Client: How does a binder grip an exposed hydrophobic patch bordered by charged and polar side chains? That is the problem on this target, a putative pre-16S rRNA nuclease from a Chloroflexota bacterium.

The target sequence: MRWIGVDYGESYIGVAVSNDNNTMAIPKEIILFNNHIMFFTSMLELDAFQGFVVGLPMHLSGHEGVLAEKARKFGTHLNEQFKLKIIYEDERLTSKQSESIPRKKKARYDDIAASIILQQYLDRK

The starting minibinder, 63 residues long: MSELERVIEEFLRRMERIAGDDEELKRLAREFVDMARSGRMSVESAKIYAEIMVNAAKKKAAQ

Computed backbone of the complex, before any changes:
């Protein structure tokens, strides 16, 4: 059963899905936050998914800030609403070049961001 | 040069052409490179995901 990747935002949510073999993450949609219940309800009616992979925007030191706390609350909400597994994936992808994390200003690429989060999980499982 | 590094070089060349001065798309391209170099992604998976990301980025640029 496939996974749903989620890039949480207060205004927009990026959505990705895995392929049938859970080997590739595919960018799917950028949705308004207020539409997410309807969107995920419709998605889950059409196909079987085992859970959500939610990105955690953590500090490089491993401390969780306000953004990570909000992402965890959103994950709890998704579990309560849909009764599916929630996996949290650390967005500190690698150490090589990550001196500063650019401020997130554009929703335009949120589906791609969600696919990176999901792909990171698929590669480690 | 390894096959993985060839995949990364080609991917970066394509993404630079698409991104121009779009710093957010450049950042996402670097995140892919970091993931591919982590040692957890096979060369075959890197090739496939690179195509997925390039195609998604092209679609965004066309809008």
């Amino acid at each position: 059963m496939r996974w749903i990747g989620v890039d949480y935002g207060e205004s927009y949510i990026g959505v990705a899905v895995s392929n049938d073999n859970n080997t590739m993450a595919i960018p799917k949609e950028i949705i308004l936050f207020n539409n997410h219940i309807m969107f995920f309800t419709s998605m889950l009616e059409l196909d079987a998914f085992q859970g959500f992979v939610v990105g955690l925007p953590m500090h490089l030191s491993g401390h969780e800030g306000v953004l990570a706390e909000k992402a965890r609350k959103f994950g709890t909400h998704l579990n309560e609403q849909f009764k599916l597994k929630i996996i949290y994936e650390d967005e500190r992808l690698t150490s090589k070049q990550s001196e500063s994390i650019p401020r997130k200003k554009k929703a335009r690429y949120d589906d791609i961001a969600a696919s990176i989060i999901l792909q990171q999980y698929l590669d480690r499982k | 040069m390894s096959e993985l590094e060839r995949v990364i070089e080609e991917f970066l060349r394509r993404m630079e052409r698409i991104a121009g001065d779009d710093e957010e798309l450049k950042r996402l391209a670097r995140e892919f490179v970091d993931m591919a170099r982590s040692g957890r992604m096979s060369v075959e998976s890197a090739k496939i995901y690179a195509e997925i990301m390039v195609n998604a980025a092209k679609k965004k640029a066309a809008q």

Consultant: The binder lays its second and third helices against target Ile112 and Ile116, with further contacts around target Tyr109, Met24 and Gln119. Every structure and outcome here is computed, not measured. Each round mutates the parent, the best binder so far.

Client: What happens to binding with arginine 37 to aspartate?

Consultant: It probably stays level. Neither side chain at this second-helix position keeps a contact with the target, which may explain why reversing the charge matters so little. The parent stays.

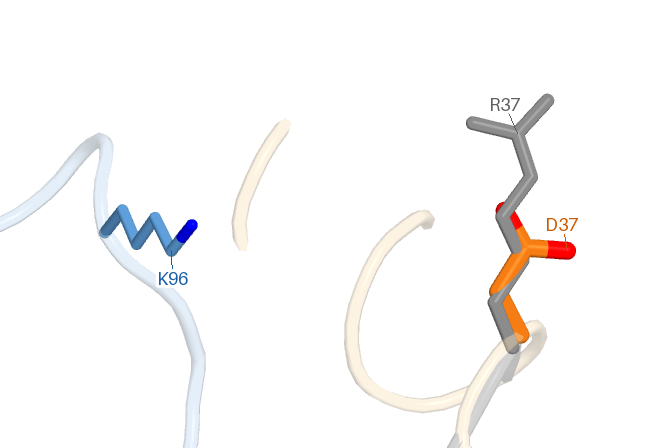
Arginine 37 to aspartate with target Lys96, showing the old side chain in gray, the new in orange and the target in blue. These views use one predicted model apiece and draw its polar contacts as dashes; only those that persist from model to model count as bonds in the text.

Client: Might arginine 40 to histidine bind more poorly?

Consultant: No; predicted binding is similar, and the parent stays. In the loop between the two helices, binder Arg40 only grazes target Asp123 and Arg124, and histidine just brushes Asp123.

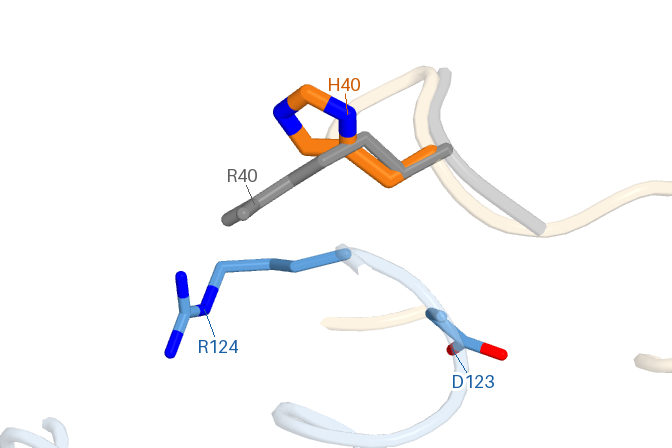
Arginine 40 to histidine, with target Asp123 and Arg124.

Client: Does alanine 56 to leucine make a stronger binder?

Consultant: No, it is predicted to be weaker and is dropped. Binder Ala56, on the third helix, rests against target Ile112. The variant has no reliable placement, perhaps because leucine needs more room than a methyl group.

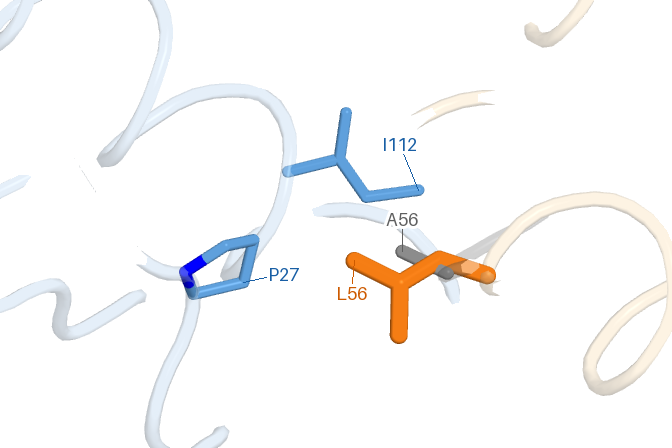
Alanine 56 to leucine, with target Pro27 and Ile112.

Client: Are leucine 25 to histidine, arginine 40 to lysine, methionine 53 to isoleucine and lysine 60 to tyrosine worth keeping together?

Consultant: No, predicted binding declines. They alter residues that meet target Tyr109, Asp111 and Ile112, among others, and the variant's position is uncertain. No single mutation can be blamed.

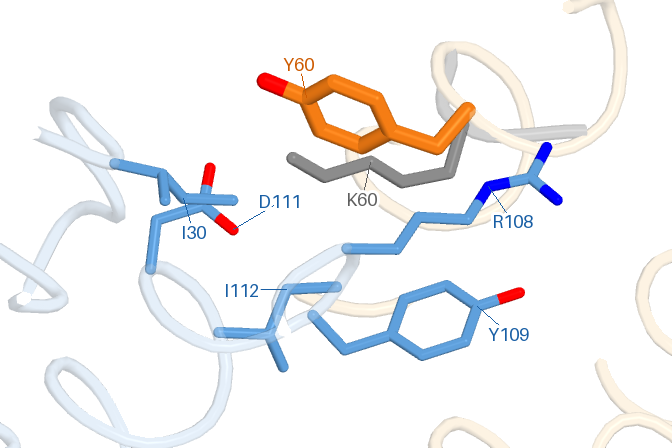
Lysine 60 to tyrosine, overlaid on the parent's pose, with target Arg108, Tyr109, Asp111 and Ile112.

Client: Is lysine 60 to glutamate deleterious?

Consultant: Yes, it is predicted to be. Binder Lys60, late in the third helix, forms a salt bridge with target Asp111, hydrogen-bonds with target Arg108 and lies along target Tyr109 and Ile112. The new contacts are unresolved, but glutamate would plausibly repel Asp111.

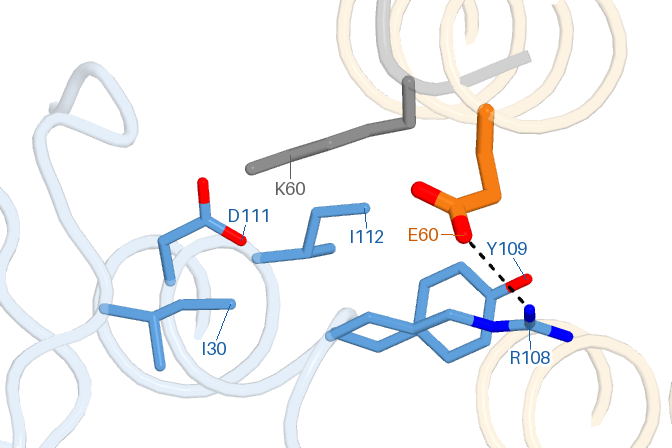
Lysine 60 to glutamate, with target Arg108, Tyr109, Asp111 and Ile112.

Client: How does the binder fare with aspartate 22 to glutamine, glutamate 31 to asparagine, arginine 40 to glutamine and tyrosine 49 to isoleucine?

Consultant: It is expected to fare worse. In the parent, binder Asp22 hydrogen-bonds to target Tyr109, and binder Tyr49 to target Ser115 and the Ile116 backbone. Disturbing these could matter, but the variant docks uncertainly and the effects cannot be separated.

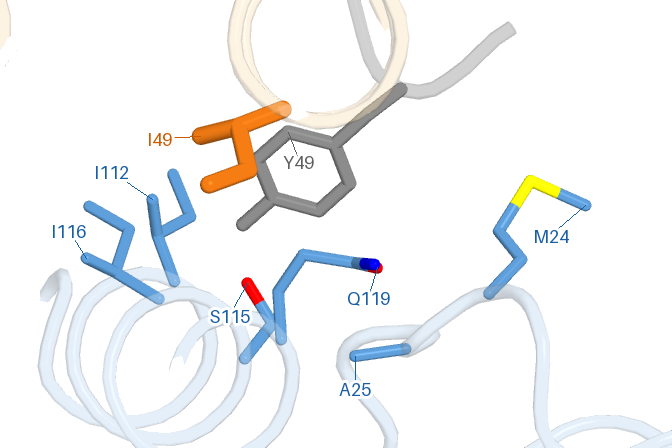
Tyrosine 49 to isoleucine, with target Ala25, Ser115, Ile116 and Gln119.

Client: What happens with glutamate 31 to methionine, aspartate 34 to proline, isoleucine 52 to glycine and alanine 57 to isoleucine?

Consultant: Binding probably deteriorates, and no dependable complex emerges. Glycine removes the binder side chain that covers target Met24, Ile26 and Pro27. Proline and glycine also tend to destabilize helices, so several causes are possible.

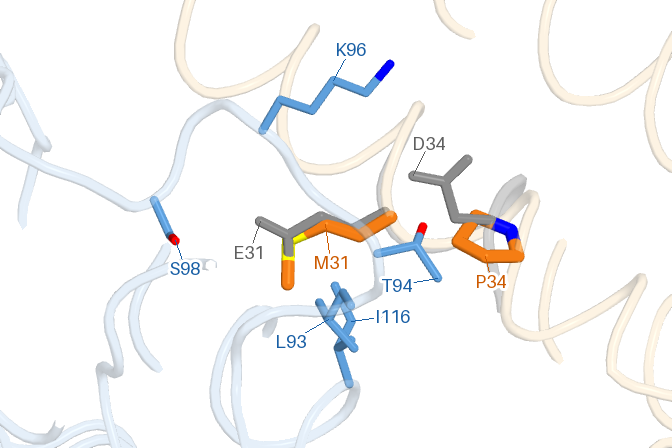
Glutamate 31 to methionine and aspartate 34 to proline, with target Thr94 and Ile116.

Client: Might arginine 37 to glutamate weaken binding?

Consultant: No; similar binding is expected. Like aspartate, glutamate finds no lasting partner on the target. The starting design remains the parent.

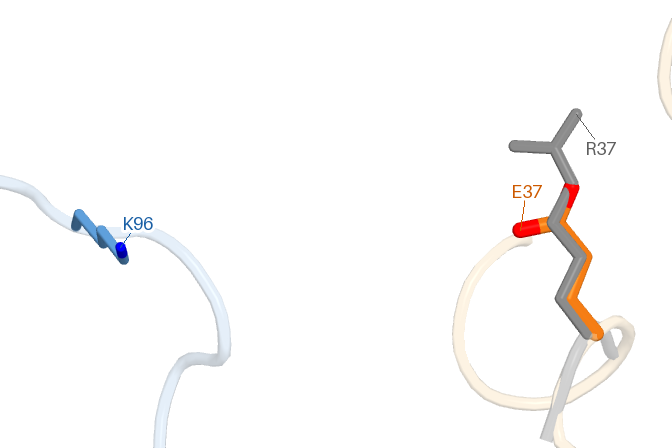
Arginine 37 to glutamate, with target Lys96.

Client: Is the lysine 60 to phenylalanine variant stronger than the parent?

Consultant: No, weaker by prediction, with no clear docking. A ring offers hydrophobic surface but cannot pair with target Asp111. Together with the glutamate result, this suggests that lysine's positive tip matters.

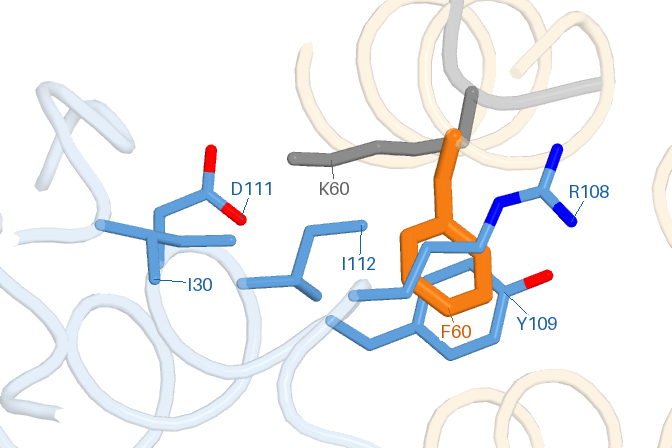
Lysine 60 to phenylalanine, overlaid on the parent's pose, with target Arg108, Asp111 and Ile112.

Client: Would leucine 25 to valine be worth keeping?

Consultant: No, modelled binding declines. Binder Leu25, early in the second helix, leans on target Tyr109. The shorter valine may not reach that ring, though the variant's geometry is uncertain.

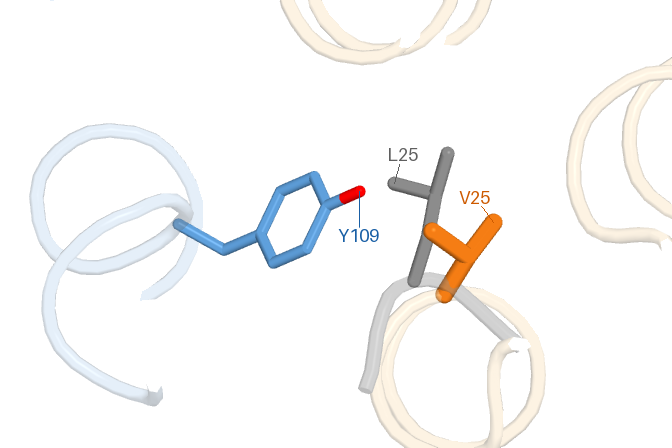
Leucine 25 to valine, with target Tyr109.

Client: Is leucine 25 to isoleucine deleterious?

Consultant: Yes, in the prediction, and again the complex is poorly defined. Isoleucine matches leucine in size, so shape is the likelier issue. Both it and valine branch next to the backbone, which may suit neither the helix nor the contact with target Tyr109.

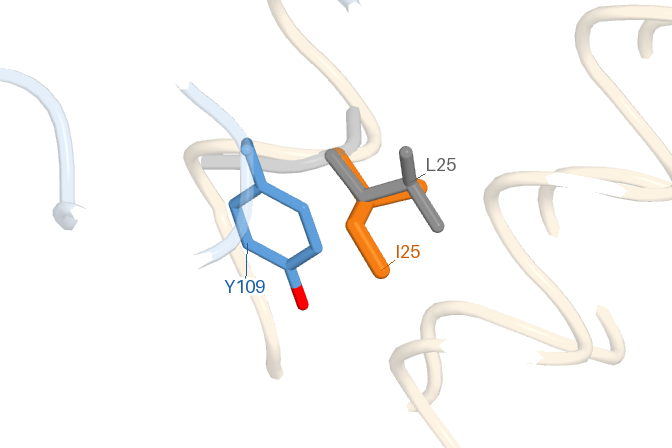
Leucine 25 to isoleucine, with target Tyr109.

Client: How do leucine 25 to glutamate, glutamate 31 to arginine, aspartate 34 to histidine and methionine 41 to glutamate fare together?

Consultant: Worse, as computed, and without a trustworthy placement. Acids replace the hydrophobic binder residues that meet target Tyr109, Gln119 and Asp123. That could cost packing and repel Asp123, but no mutation is isolated.

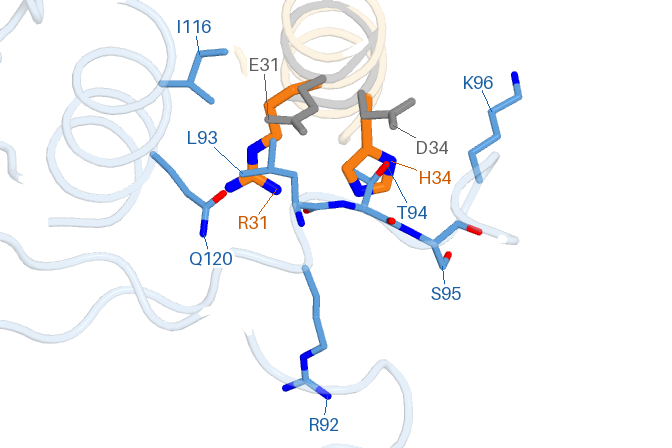
Glutamate 31 to arginine and aspartate 34 to histidine, overlaid on the parent's pose, with target Thr94, Ile116 and Gln120.

Client: What happens with leucine 28 to phenylalanine?

Consultant: Binding probably deteriorates. Binder Leu28, on the second helix, nestles among target Tyr109, Ile112, Ala113 and Ile116. The variant cannot be placed reliably; a rigid ring may be too bulky there.

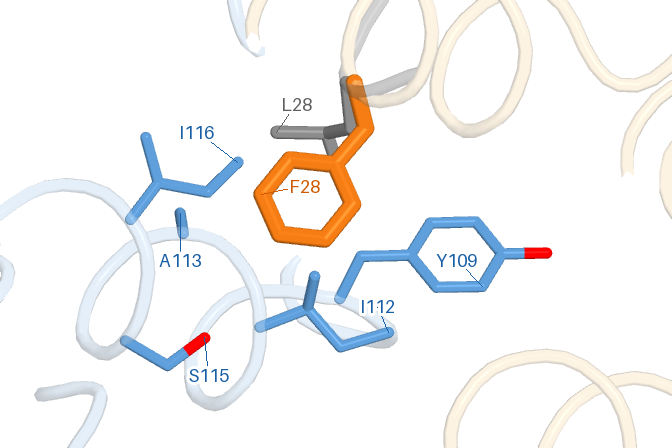
Leucine 28 to phenylalanine, overlaid on the parent's pose, with target Tyr109, Ile112, Ala113 and Ile116.

Client: Might leucine 28 to methionine bind more poorly?

Consultant: Yes, poorer binding is expected. Even this flexible hydrophobic residue leaves the docking uncertain, suggesting that the patch prefers leucine's compact, branched shape.

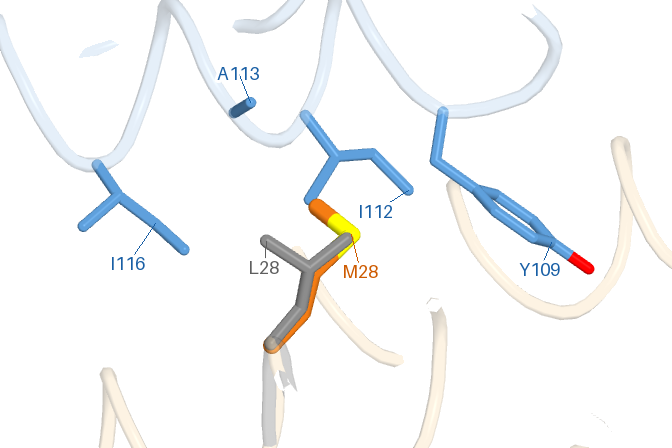
Leucine 28 to methionine, with target Tyr109, Ile112, Ala113 and Ile116.

Client: Is the binder stronger with glutamate 31 to glutamine, methionine 35 to leucine, isoleucine 48 to tyrosine and tyrosine 49 to phenylalanine?

Consultant: Yes, it is predicted to be far stronger, and becomes the parent. On the binder's second helix, Gln31 keeps the contact with target Ile116, while Leu35 retains target Gln119 and Gln120 and adds Thr94. On its third, Tyr48 stays against target Met24. Binder Phe49 gives up tyrosine's hydrogen bonds but adds packing against target Met24 and Ile116, and binder Met53 loses target Ile112. Removing a charge and a hydroxyl beside Ile116 may make that surface easier to bury, though the credit belongs to the whole set.

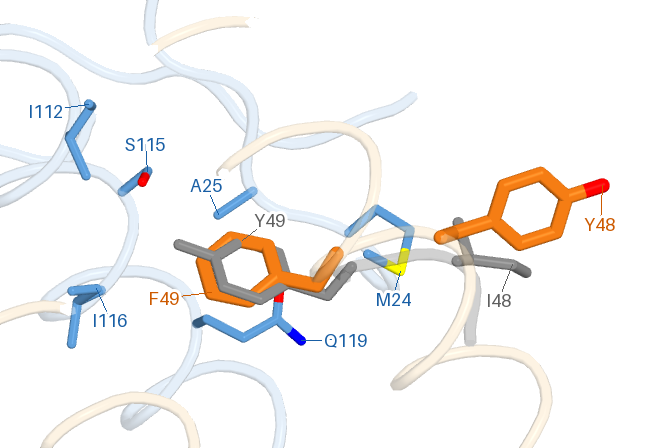
Tyrosine 49 to phenylalanine and isoleucine 48 to tyrosine, with target Met24, Ser115, Ile116 and Gln119.

Client: Would glutamate 24 to aspartate be worth keeping?

Consultant: Yes, predicted binding improves, and it is carried forward. Either acid, near the start of the second helix, lies against target Tyr109. Elsewhere, binder Ile52 picks up target Ile26, while binder Asp22 loses a salt bridge to target Lys106. These contacts do not clearly explain the gain.

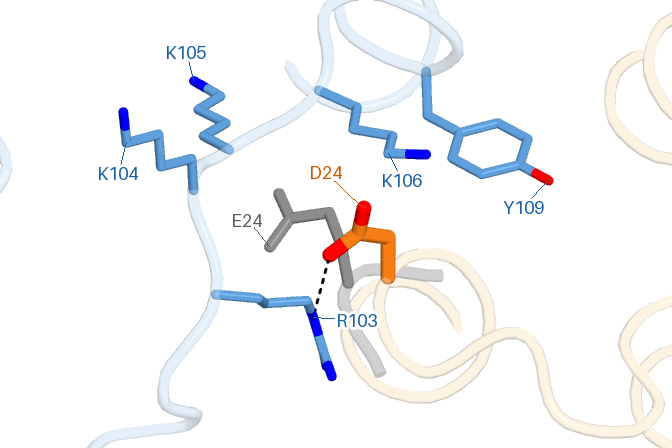
Glutamate 24 to aspartate, with target Lys105, Lys106 and Tyr109.

Client: Is methionine 53 to phenylalanine deleterious?

Consultant: No; it is predicted to be advantageous and joins the parent. This third-helix position switches from target Ile116 to Ile112, and binder Leu35 regains target Thr94, a contact that seems to come and go. The ring may cover Ile112 better than methionine can.

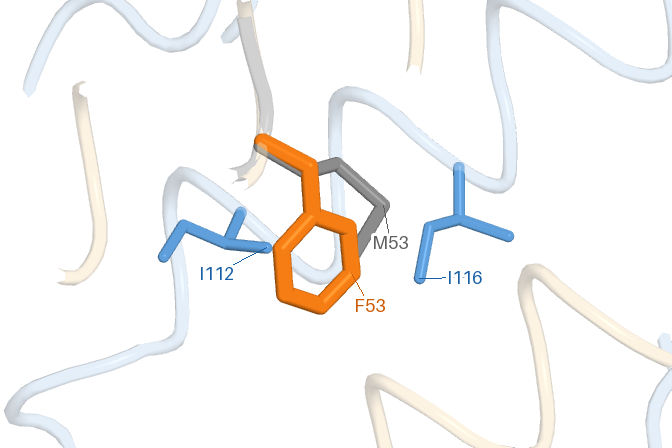
Methionine 53 to phenylalanine, with target Ile112 and Ile116.

Client: How does arginine 40 to lysine fare on its own?

Consultant: Far worse in the prediction, so arginine stays. In this parent, binder Arg40 rests against target Leu93; lysine loses that contact and only skims target Asp123. Both are positive, so arginine's reach or flat end may matter. Histidine is tolerated in the starting design, perhaps because the Leu93 contact is absent there.

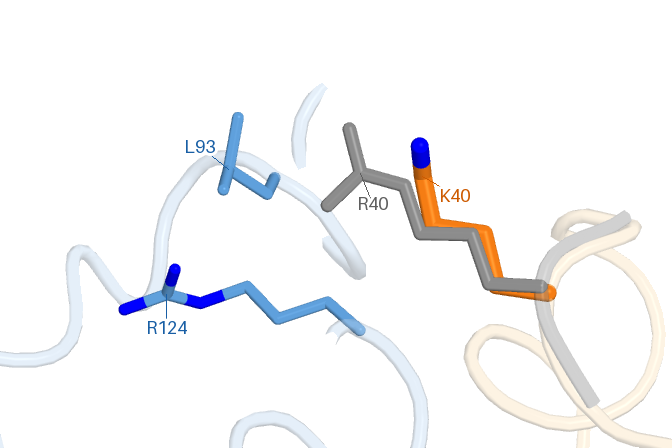
Arginine 40 to lysine, with target Leu93 and Arg124.

Client: Which design is best overall?

Consultant: The current parent, predicted to bind far better than the start, with a confidently modelled interface. It carries Asp24, Gln31, Leu35, Tyr48, Phe49 and Phe53.

Its sequence: MSELERVIEEFLRRMERIAGDDEDLKRLARQFVDLARSGRMSVESAKYFAEIFVNAAKKKAAQ

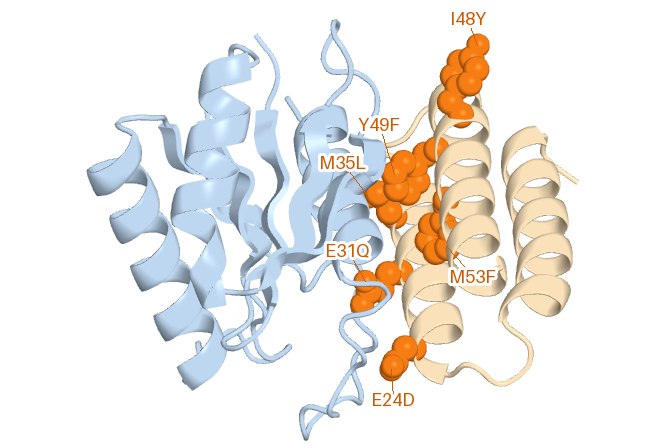
The final complex, with the target pale blue, the binder pale orange and side chains that differ from the start as orange spheres.

Client: What does this target want from a binder?

Consultant: The predictions favor closely fitted hydrophobic side chains around target Ile112 and Ile116: binder Leu28, Phe53 and a small Ala56. Binder Gln31, Leu35, Tyr48 and Phe49 are favored as a group, while binder Ile52 covers target Met24, Ile26 and Pro27.

At the edges, they favor binder Leu25 and the short acid Asp24 against target Tyr109, where binder Asp22 supplies a hydrogen bond. In the final model, Asp24 also hydrogen-bonds to the target's Lys106 backbone. Binder Lys60 provides a positive partner for target Asp111, and binder Arg40 reaches target Leu93, whereas binder position 37 tolerates either charge.

The predictions argue against added bulk at binder positions 28 and 56, branching next to the backbone at 25, and an acid or ring at 60. Even conservative swaps, such as methionine at 28 or lysine at 40, are expected to cost binding.